A phenylalanine sits on a strand of our target, a lipoprotein from Acetobacteraceae, next to a helix rich in charged side chains. Our starting design is a 63-residue minibinder that lays two helices across this site.

Target sequence: MEMAMRKSVLTALPVLAAGLAGACAPQPYPGDAATQMARRCATAVHEQGLRHGGINRFSSREVMEGEIAAWGGFSSGIVPVLSTRTLPVAEASALDGPVIGSAWQGCMRQGLSALPR

Starting binder: VNRKIRAEIDFLTDMLAELIERASNDDDAADGAGGDDAARETRRAIRHIQEQLRDLLAELASS

A model of the two together, with the target as the first chain:
């Protein structure tokens, strides 16, 4: 039963499913992993911001779980519906350019896209 | 308002713990010539987080 058009996408993610699937079912949107990724991104952006100077601070942002899932490409409808998640954000004026927190958000999109399915 | 402050305290606490662990690793590596700069950068980040955490805790106590 294979009508998917994106065979290369399936080939690109074979290694992440190995070994540590705690349940028989595939893991849905990984909320705790999103919070951990947000912390990693906040730390990384903060350290880079300190190197470049400017204004550096931490904040938090409420984001709907569906938006977080979309950042990582988890669009299968297994996302918790309307709940929000509070995520740590690093604001670094030297890195963010015109939109505050954009460096952090870019890190999030990249990191969540790389998470195992 | 308290929910936001508590959330920020929680994630700063977690980030602080990770940076303190990294600082311990930097001390192990700092036996050499180049490690002092890395350790100094890590301690600067720790101090900055501790200052923001202190401000958040004071704000929570006054709310």
């Amino acid at each position: 039963m294979e009508m998917a058009m994106r065979k290369s996408v399936l080939t690109a993610l074979p290694v992440l499913a190995a070994g540590l699937a705690g349940a028989c079912a595939p893991q849905p949107y990984p909320g705790d992993a999103a919070t951990q990724m947000a912390r990693r991104c906040a730390t990384a952006v903060h350290e880079q911001g300190l190197r470049h100077g400017g204004i550096n601070r931490f904040s938090s942002r409420e984001v709907m779980e569906g938006e977080i899932a979309a950042w990582g490409g988890f669009s299968s409808g297994i996302v918790p519906v309307l709940s929000t998640r509070t995520l740590p954000v690093a604001e670094a004026s030297a890195l963010d350019g015109p939109v505050i927190g954009s460096a952090w958000q870019g890190c999030m999109r990249q990191g969540l896209s790389a998470l195992p399915r | 308002v308290n929910r936001k402050i508590r959330a920020e305290i929680d994630f700063l606490t977690d980030m602080l713990a990770e940076l303190i662990e990294r600082a311990s690793n930097d001390d192990d590596a700092a036996d050499g010539a180049g490690g002092d700069d890395a350790a100094r950068e890590t301690r600067r980040a720790i101090r900055h987080i501790q200052e923001q955490l202190r401000d958040l805790l004071a704000e929570l106590a006054s709310s």

That phenylalanine is the target's Phe58, and the binder's Phe11, Leu12, Met15, Ile49 and Gln52 gather around it. Every structure and binding outcome here comes from computation, and none has been measured. Each trial mutates the best design so far, the incumbent, and is compared with it.

What does S62A do at the end of the binder's second helix?

Prediction: The mutation is tolerated, with computed binding about the same. Neither serine nor alanine keeps contact with the target here, so the hydroxyl seems to have no job at the interface. The starting design remains the incumbent.

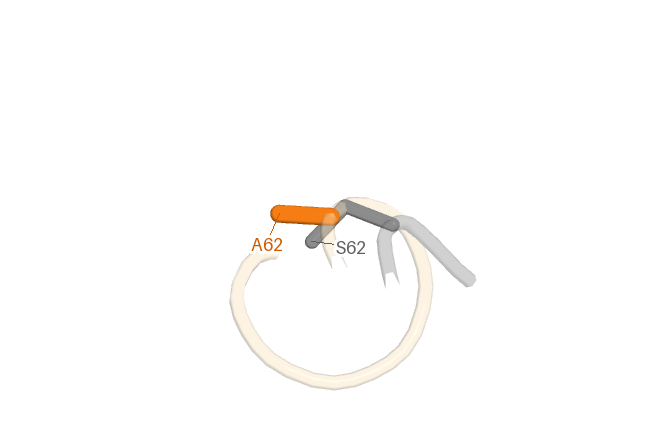
S62A, with no target residue near enough to draw; close-ups show old side chains in gray, new ones in orange and target residues in blue. These views use one predicted model apiece and draw its polar contacts as dashes; the discussion ignores those that don't recur across predictions.

How does L12V fare in the first helix?

Prediction: The variant is expected to be a weaker binder. Leu12 rests against the target's Phe58, and with valine the model cannot place the binder reliably. Valine is shorter and less comfortable in a helix, and either could matter. Leu12 stays.

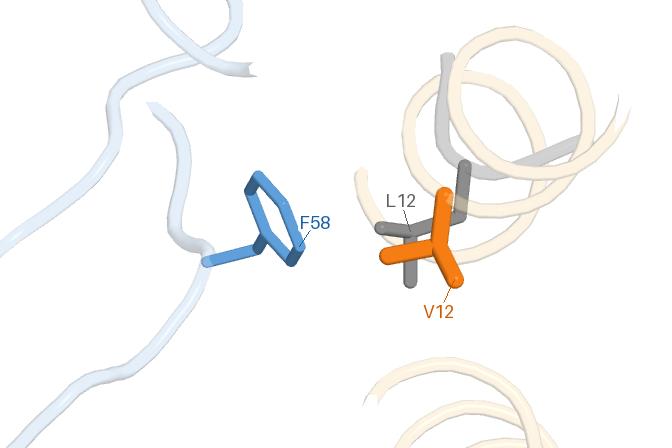
L12V beside the target's Phe58.

What about Q52L in the second helix?

Prediction: Computed binding goes down sharply. Gln52 both leans on the target's Phe58 and hydrogen-bonds to its backbone. Leucine's side chain cannot make that bond, a plausible cause, though the variant has no trustworthy pose to inspect. It is discarded.

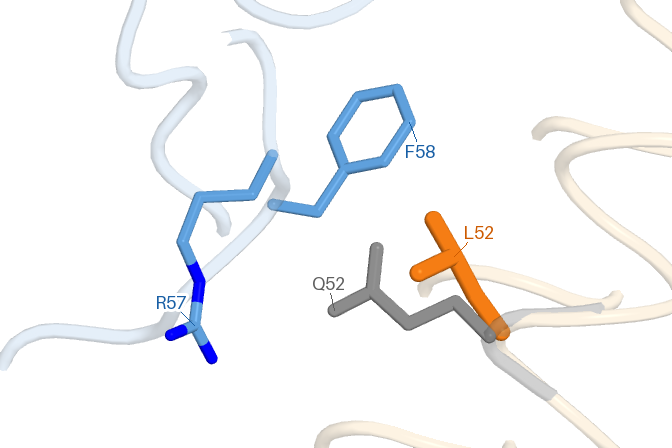
Q52L with the target's Arg57 and Phe58.

What follows from F11V in the first helix?

Prediction: The change is computed to be favorable, giving a new incumbent. Phe11 lay against the target's Phe58, Ser60 and Pro88, while Val11 meets Thr86 and Pro88. The binder's Met15 now reaches Pro88 too, although Lys4 and Glu8 lose hydrogen bonds to the backbone of the target's Ser60. A compact hydrophobic group may simply fit this patch better than a ring.

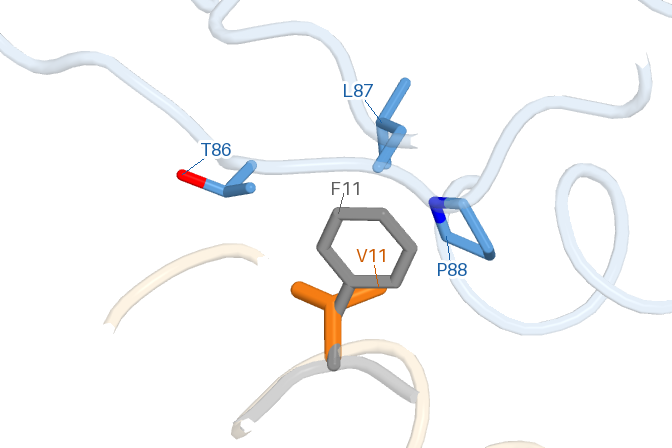
F11V with the target's Thr86, Leu87 and Pro88.

Does A29E, adding a charge to the first helix, matter?

Prediction: Computed binding is essentially unchanged. Position 29 has no lasting contact with the target as alanine or glutamate, so the charge has no evident partner there. The incumbent stands.

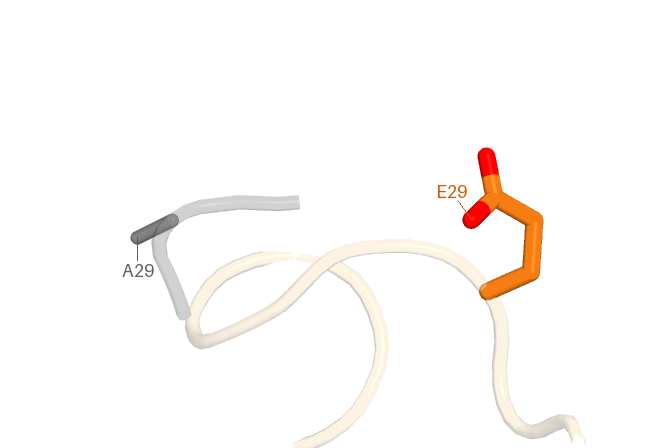
A29E, with no target residue near enough to draw.

How do E8K, V11I and M15L work together?

Prediction: The trio is predicted to be severely damaging and is dropped. In the incumbent, Glu8 hydrogen-bonds to the target's Ser60, Val11 touches Thr86 and Pro88, and Met15 spans Arg39, Ala42, Thr43, Phe58 and Pro88. The variant yields no dependable pose. A charge reversal and two reshaped hydrophobic side chains arrive at once, so none can be singled out.

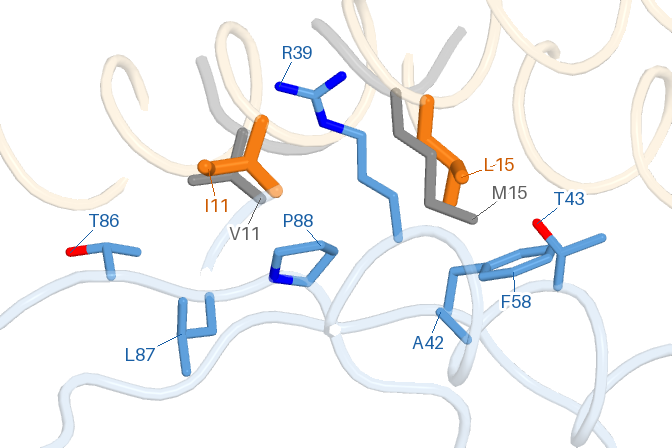
M15L and V11I near the target's Arg39, Phe58, Thr86 and Pro88.

What happens with E41M in the second helix?

Prediction: Predicted affinity increases, and Met41 joins the incumbent. Glu41 formed a salt bridge with the target's Arg51 but also sat close to the like-charged Glu47. Methionine lies along Glu47, Leu50 and Arg51, while the binder's Asp37 takes up a salt bridge with Arg51. The likely benefit is less repulsion and more nonpolar contact, with the arginine still paired.

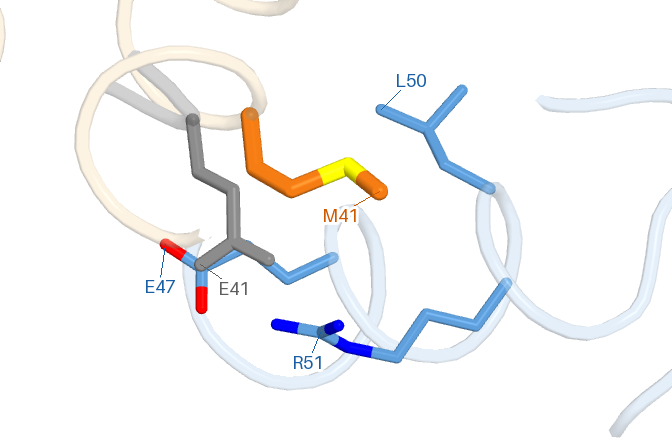
E41M with the target's Glu47, Leu50 and Arg51.

And D14P, M15I and A45G in combination?

Prediction: This set is computed to be unfavorable and is not kept. Pro14 touches the target's Arg39 but lacks Asp14's salt bridge to it. Ile15 keeps Arg39 while exchanging Ala42 and Thr43 for Phe58 and Pro88. Gly45 gives up alanine's contact with Phe58 and only grazes His46 and Leu50. Proline and glycine also tend to destabilize helices, so several causes are possible.

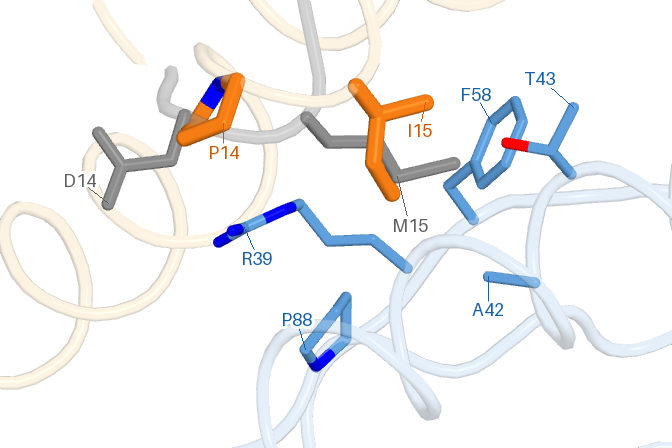
M15I and D14P near the target's Arg39, Ala42, Thr43 and Phe58.

What does L12V do now that Val11 and Met41 are present?

Prediction: Predicted affinity decreases steeply, so Leu12 is retained. Both side chains only brush the target's Phe58 here, and the local contacts explain little. Elsewhere, the binder's Glu18 loses its salt bridge to the target's Arg39 and Val11 moves from Thr86 to Ser60, suggesting that the first helix sits differently.

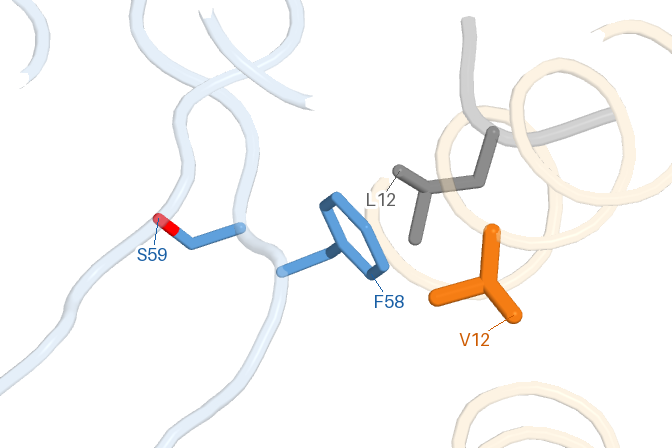
L12V with the target's Phe58 and Ser59.

What comes of K4E, A7L and E8D, early in the first helix?

Prediction: The result is expected to be a much weaker binder, and the incumbent holds. Position 4 loses its faint contact with the target's Glu62. Leu7 skims Glu62, whereas Ala7 sat against Thr86. Asp8 keeps the hydrogen bond to Ser60 but lacks glutamate's snug contact with Ser59 and Ser60. Looser packing along the strands may contribute, but the mutations cannot be separated.

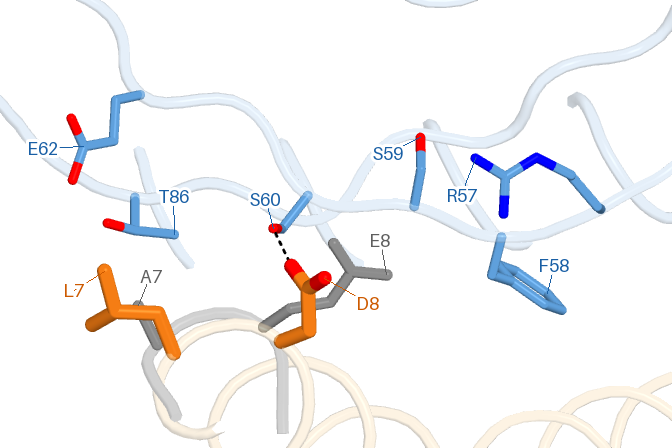
E8D and A7L near the target's Ser59, Ser60, Glu62 and Thr86.

How does the design respond to G34I, A45M and H48N?

Prediction: The combination is predicted to be advantageous, and all three enter the incumbent. Ala45 touched the target's Phe58, while the longer Met45 extends across Thr43, His46 and Glu47. Asn48 hydrogen-bonds to His46, replacing histidine's packing there and its bond to the Asn56 backbone. Loop position 34 stays clear of the target. Fuller coverage of the target helix is a reasonable explanation, though no single mutation can take the credit.

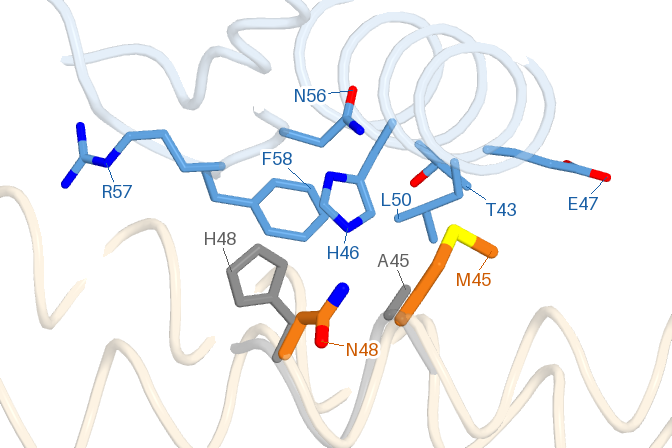
A45M and H48N near the target's Thr43, His46, Glu47 and Phe58.

What is the effect of A7D in the first helix?

Prediction: Computed binding holds about level. Aspartate touches the target's Thr86 just as alanine does, so this spot appears to accept a small charged group. With nothing gained, Ala7 remains.

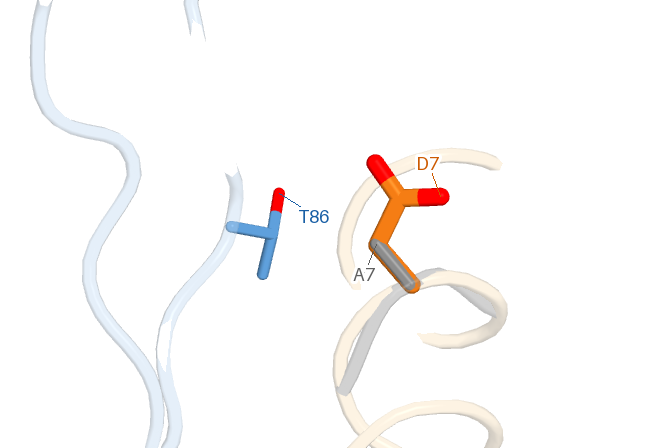
A7D beside the target's Thr86.

Where do V1S, E18D and Q52N lead?

Prediction: Together they are predicted to be tolerated, leaving the incumbent in place. Position 1 is away from the target either way. Asp18 keeps the salt bridge to the target's Arg39, and Asn52 keeps the hydrogen bond to the Phe58 backbone. Both shorter side chains give up their predecessors' packing.

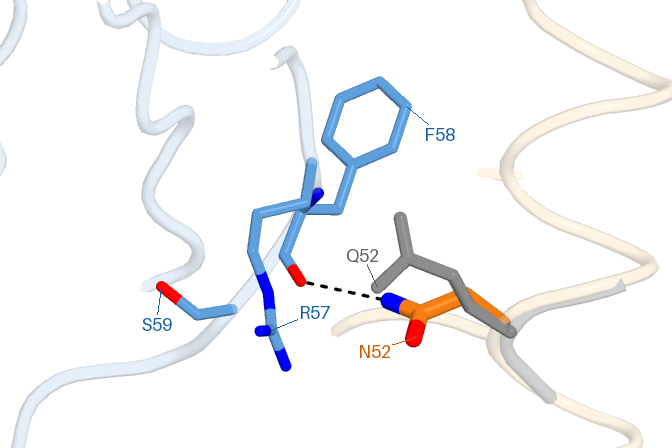
Q52N with the target's Arg57, Phe58 and Ser59.

What about Q52N by itself?

Prediction: Computed binding goes down, and Gln52 stays. Asparagine again makes the backbone hydrogen bond but no longer lies against the target's Arg57 and Phe58. Glutamine's extra carbon may therefore be useful, although the same loss carried no net cost alongside V1S and E18D. The contacts do not explain that difference.

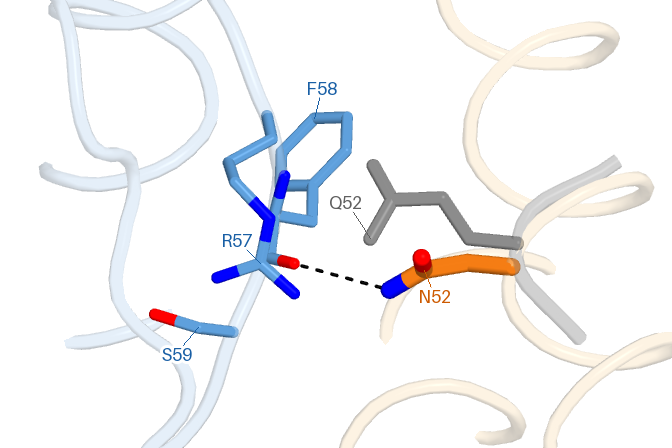
Q52N on its own, near the target's Arg57, Phe58 and Ser59.

How does L12V fare with Met45 and Asn48 in place?

Prediction: It is computed to be strongly unfavorable and is set aside. Leu12 sits firmly on the target's Phe58, which valine only grazes. The binder's Glu8 loses its hydrogen bond to the target's Ser60, and Val11 again leaves Thr86. Across these backgrounds, leucine seems to help seat the first helix.

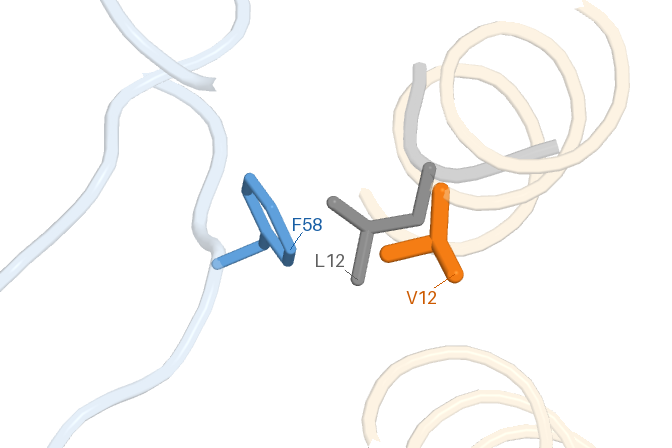
L12V next to the target's Phe58.

What does I49A do in the second helix?

Prediction: The variant is expected to bind more weakly, so Ile49 is kept. Alanine still touches the target's Phe58 but offers much less nonpolar surface, the probable cost. The first helix also rearranges its contacts: Glu8 leaves the target's Ser60 for a salt bridge with Arg57, and Lys4 bonds to Ser60 instead.

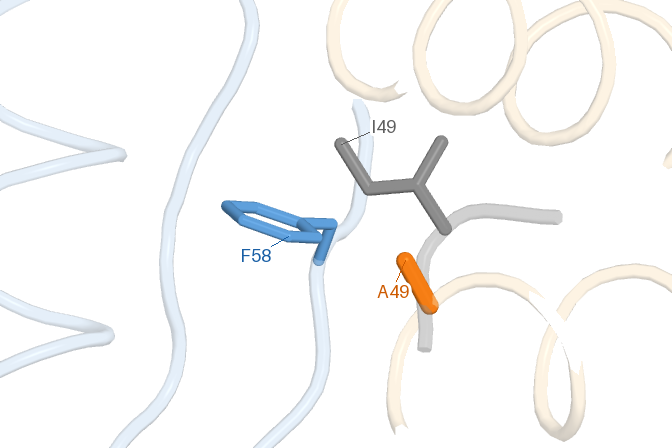
I49A beside the target's Phe58.

And E18D alone?

Prediction: Predicted affinity barely moves, and the incumbent stands. Aspartate loses glutamate's packing against the target's Arg39 but preserves the salt bridge, suggesting that either acid can do this job.

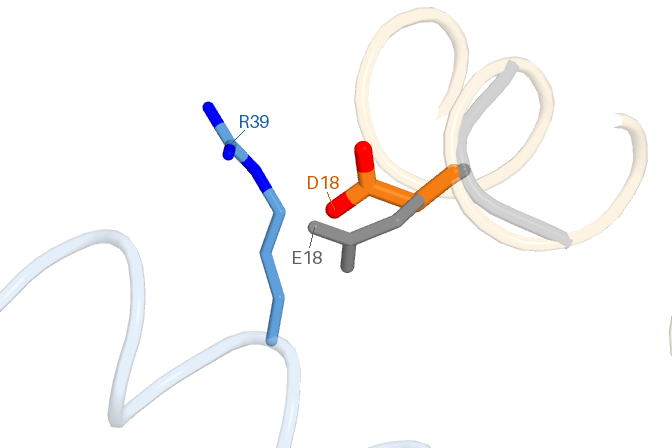
E18D with the target's Arg39.

The best design overall carries F11V, G34I, E41M, A45M and H48N. It is predicted to bind far better than the starting design, with a confidently modelled interface.

Final binder: VNRKIRAEIDVLTDMLAELIERASNDDDAADGAIGDDAARMTRRMIRNIQEQLRDLLAELASS

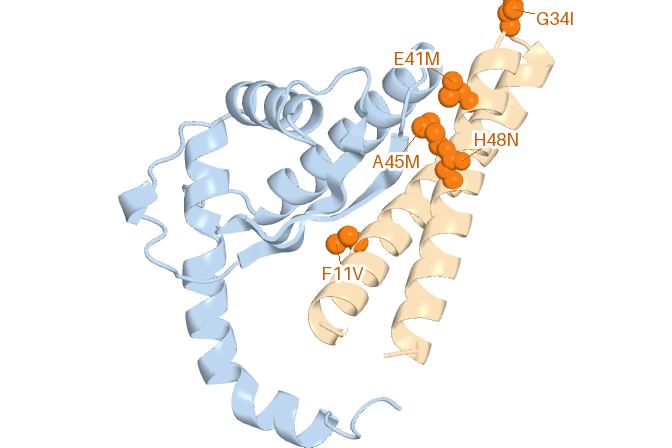
The final complex, with the target in pale blue, the binder in pale orange and side chains that differ from the start as orange spheres.

So what does this target want? The predictions favor a hydrophobic collar around its Phe58, built from the binder's Leu12, Met15 and Ile49, with Gln52 adding packing and a backbone hydrogen bond. On the strands, they favor a compact Val11 against the target's Thr86 and Pro88, and the best design keeps Glu8 bonded to Ser60.

Along the target helix, they favor methionine at binder position 41, across Glu47, Leu50 and Arg51. Met45 and Asn48 cover the area around His46, though they are supported only as a group with Ile34. Salt bridges complete the interface: an acid at binder position 18 pairs with the target's Arg39, Arg22 with its Glu47, and Asp37 with its Arg51.

The predictions argue against valine at binder position 12, alanine at 49, leucine at 52 and, less firmly, asparagine at 52. They also disfavor a bulky ring at 11 and a glutamate at 41, close to the target's Glu47.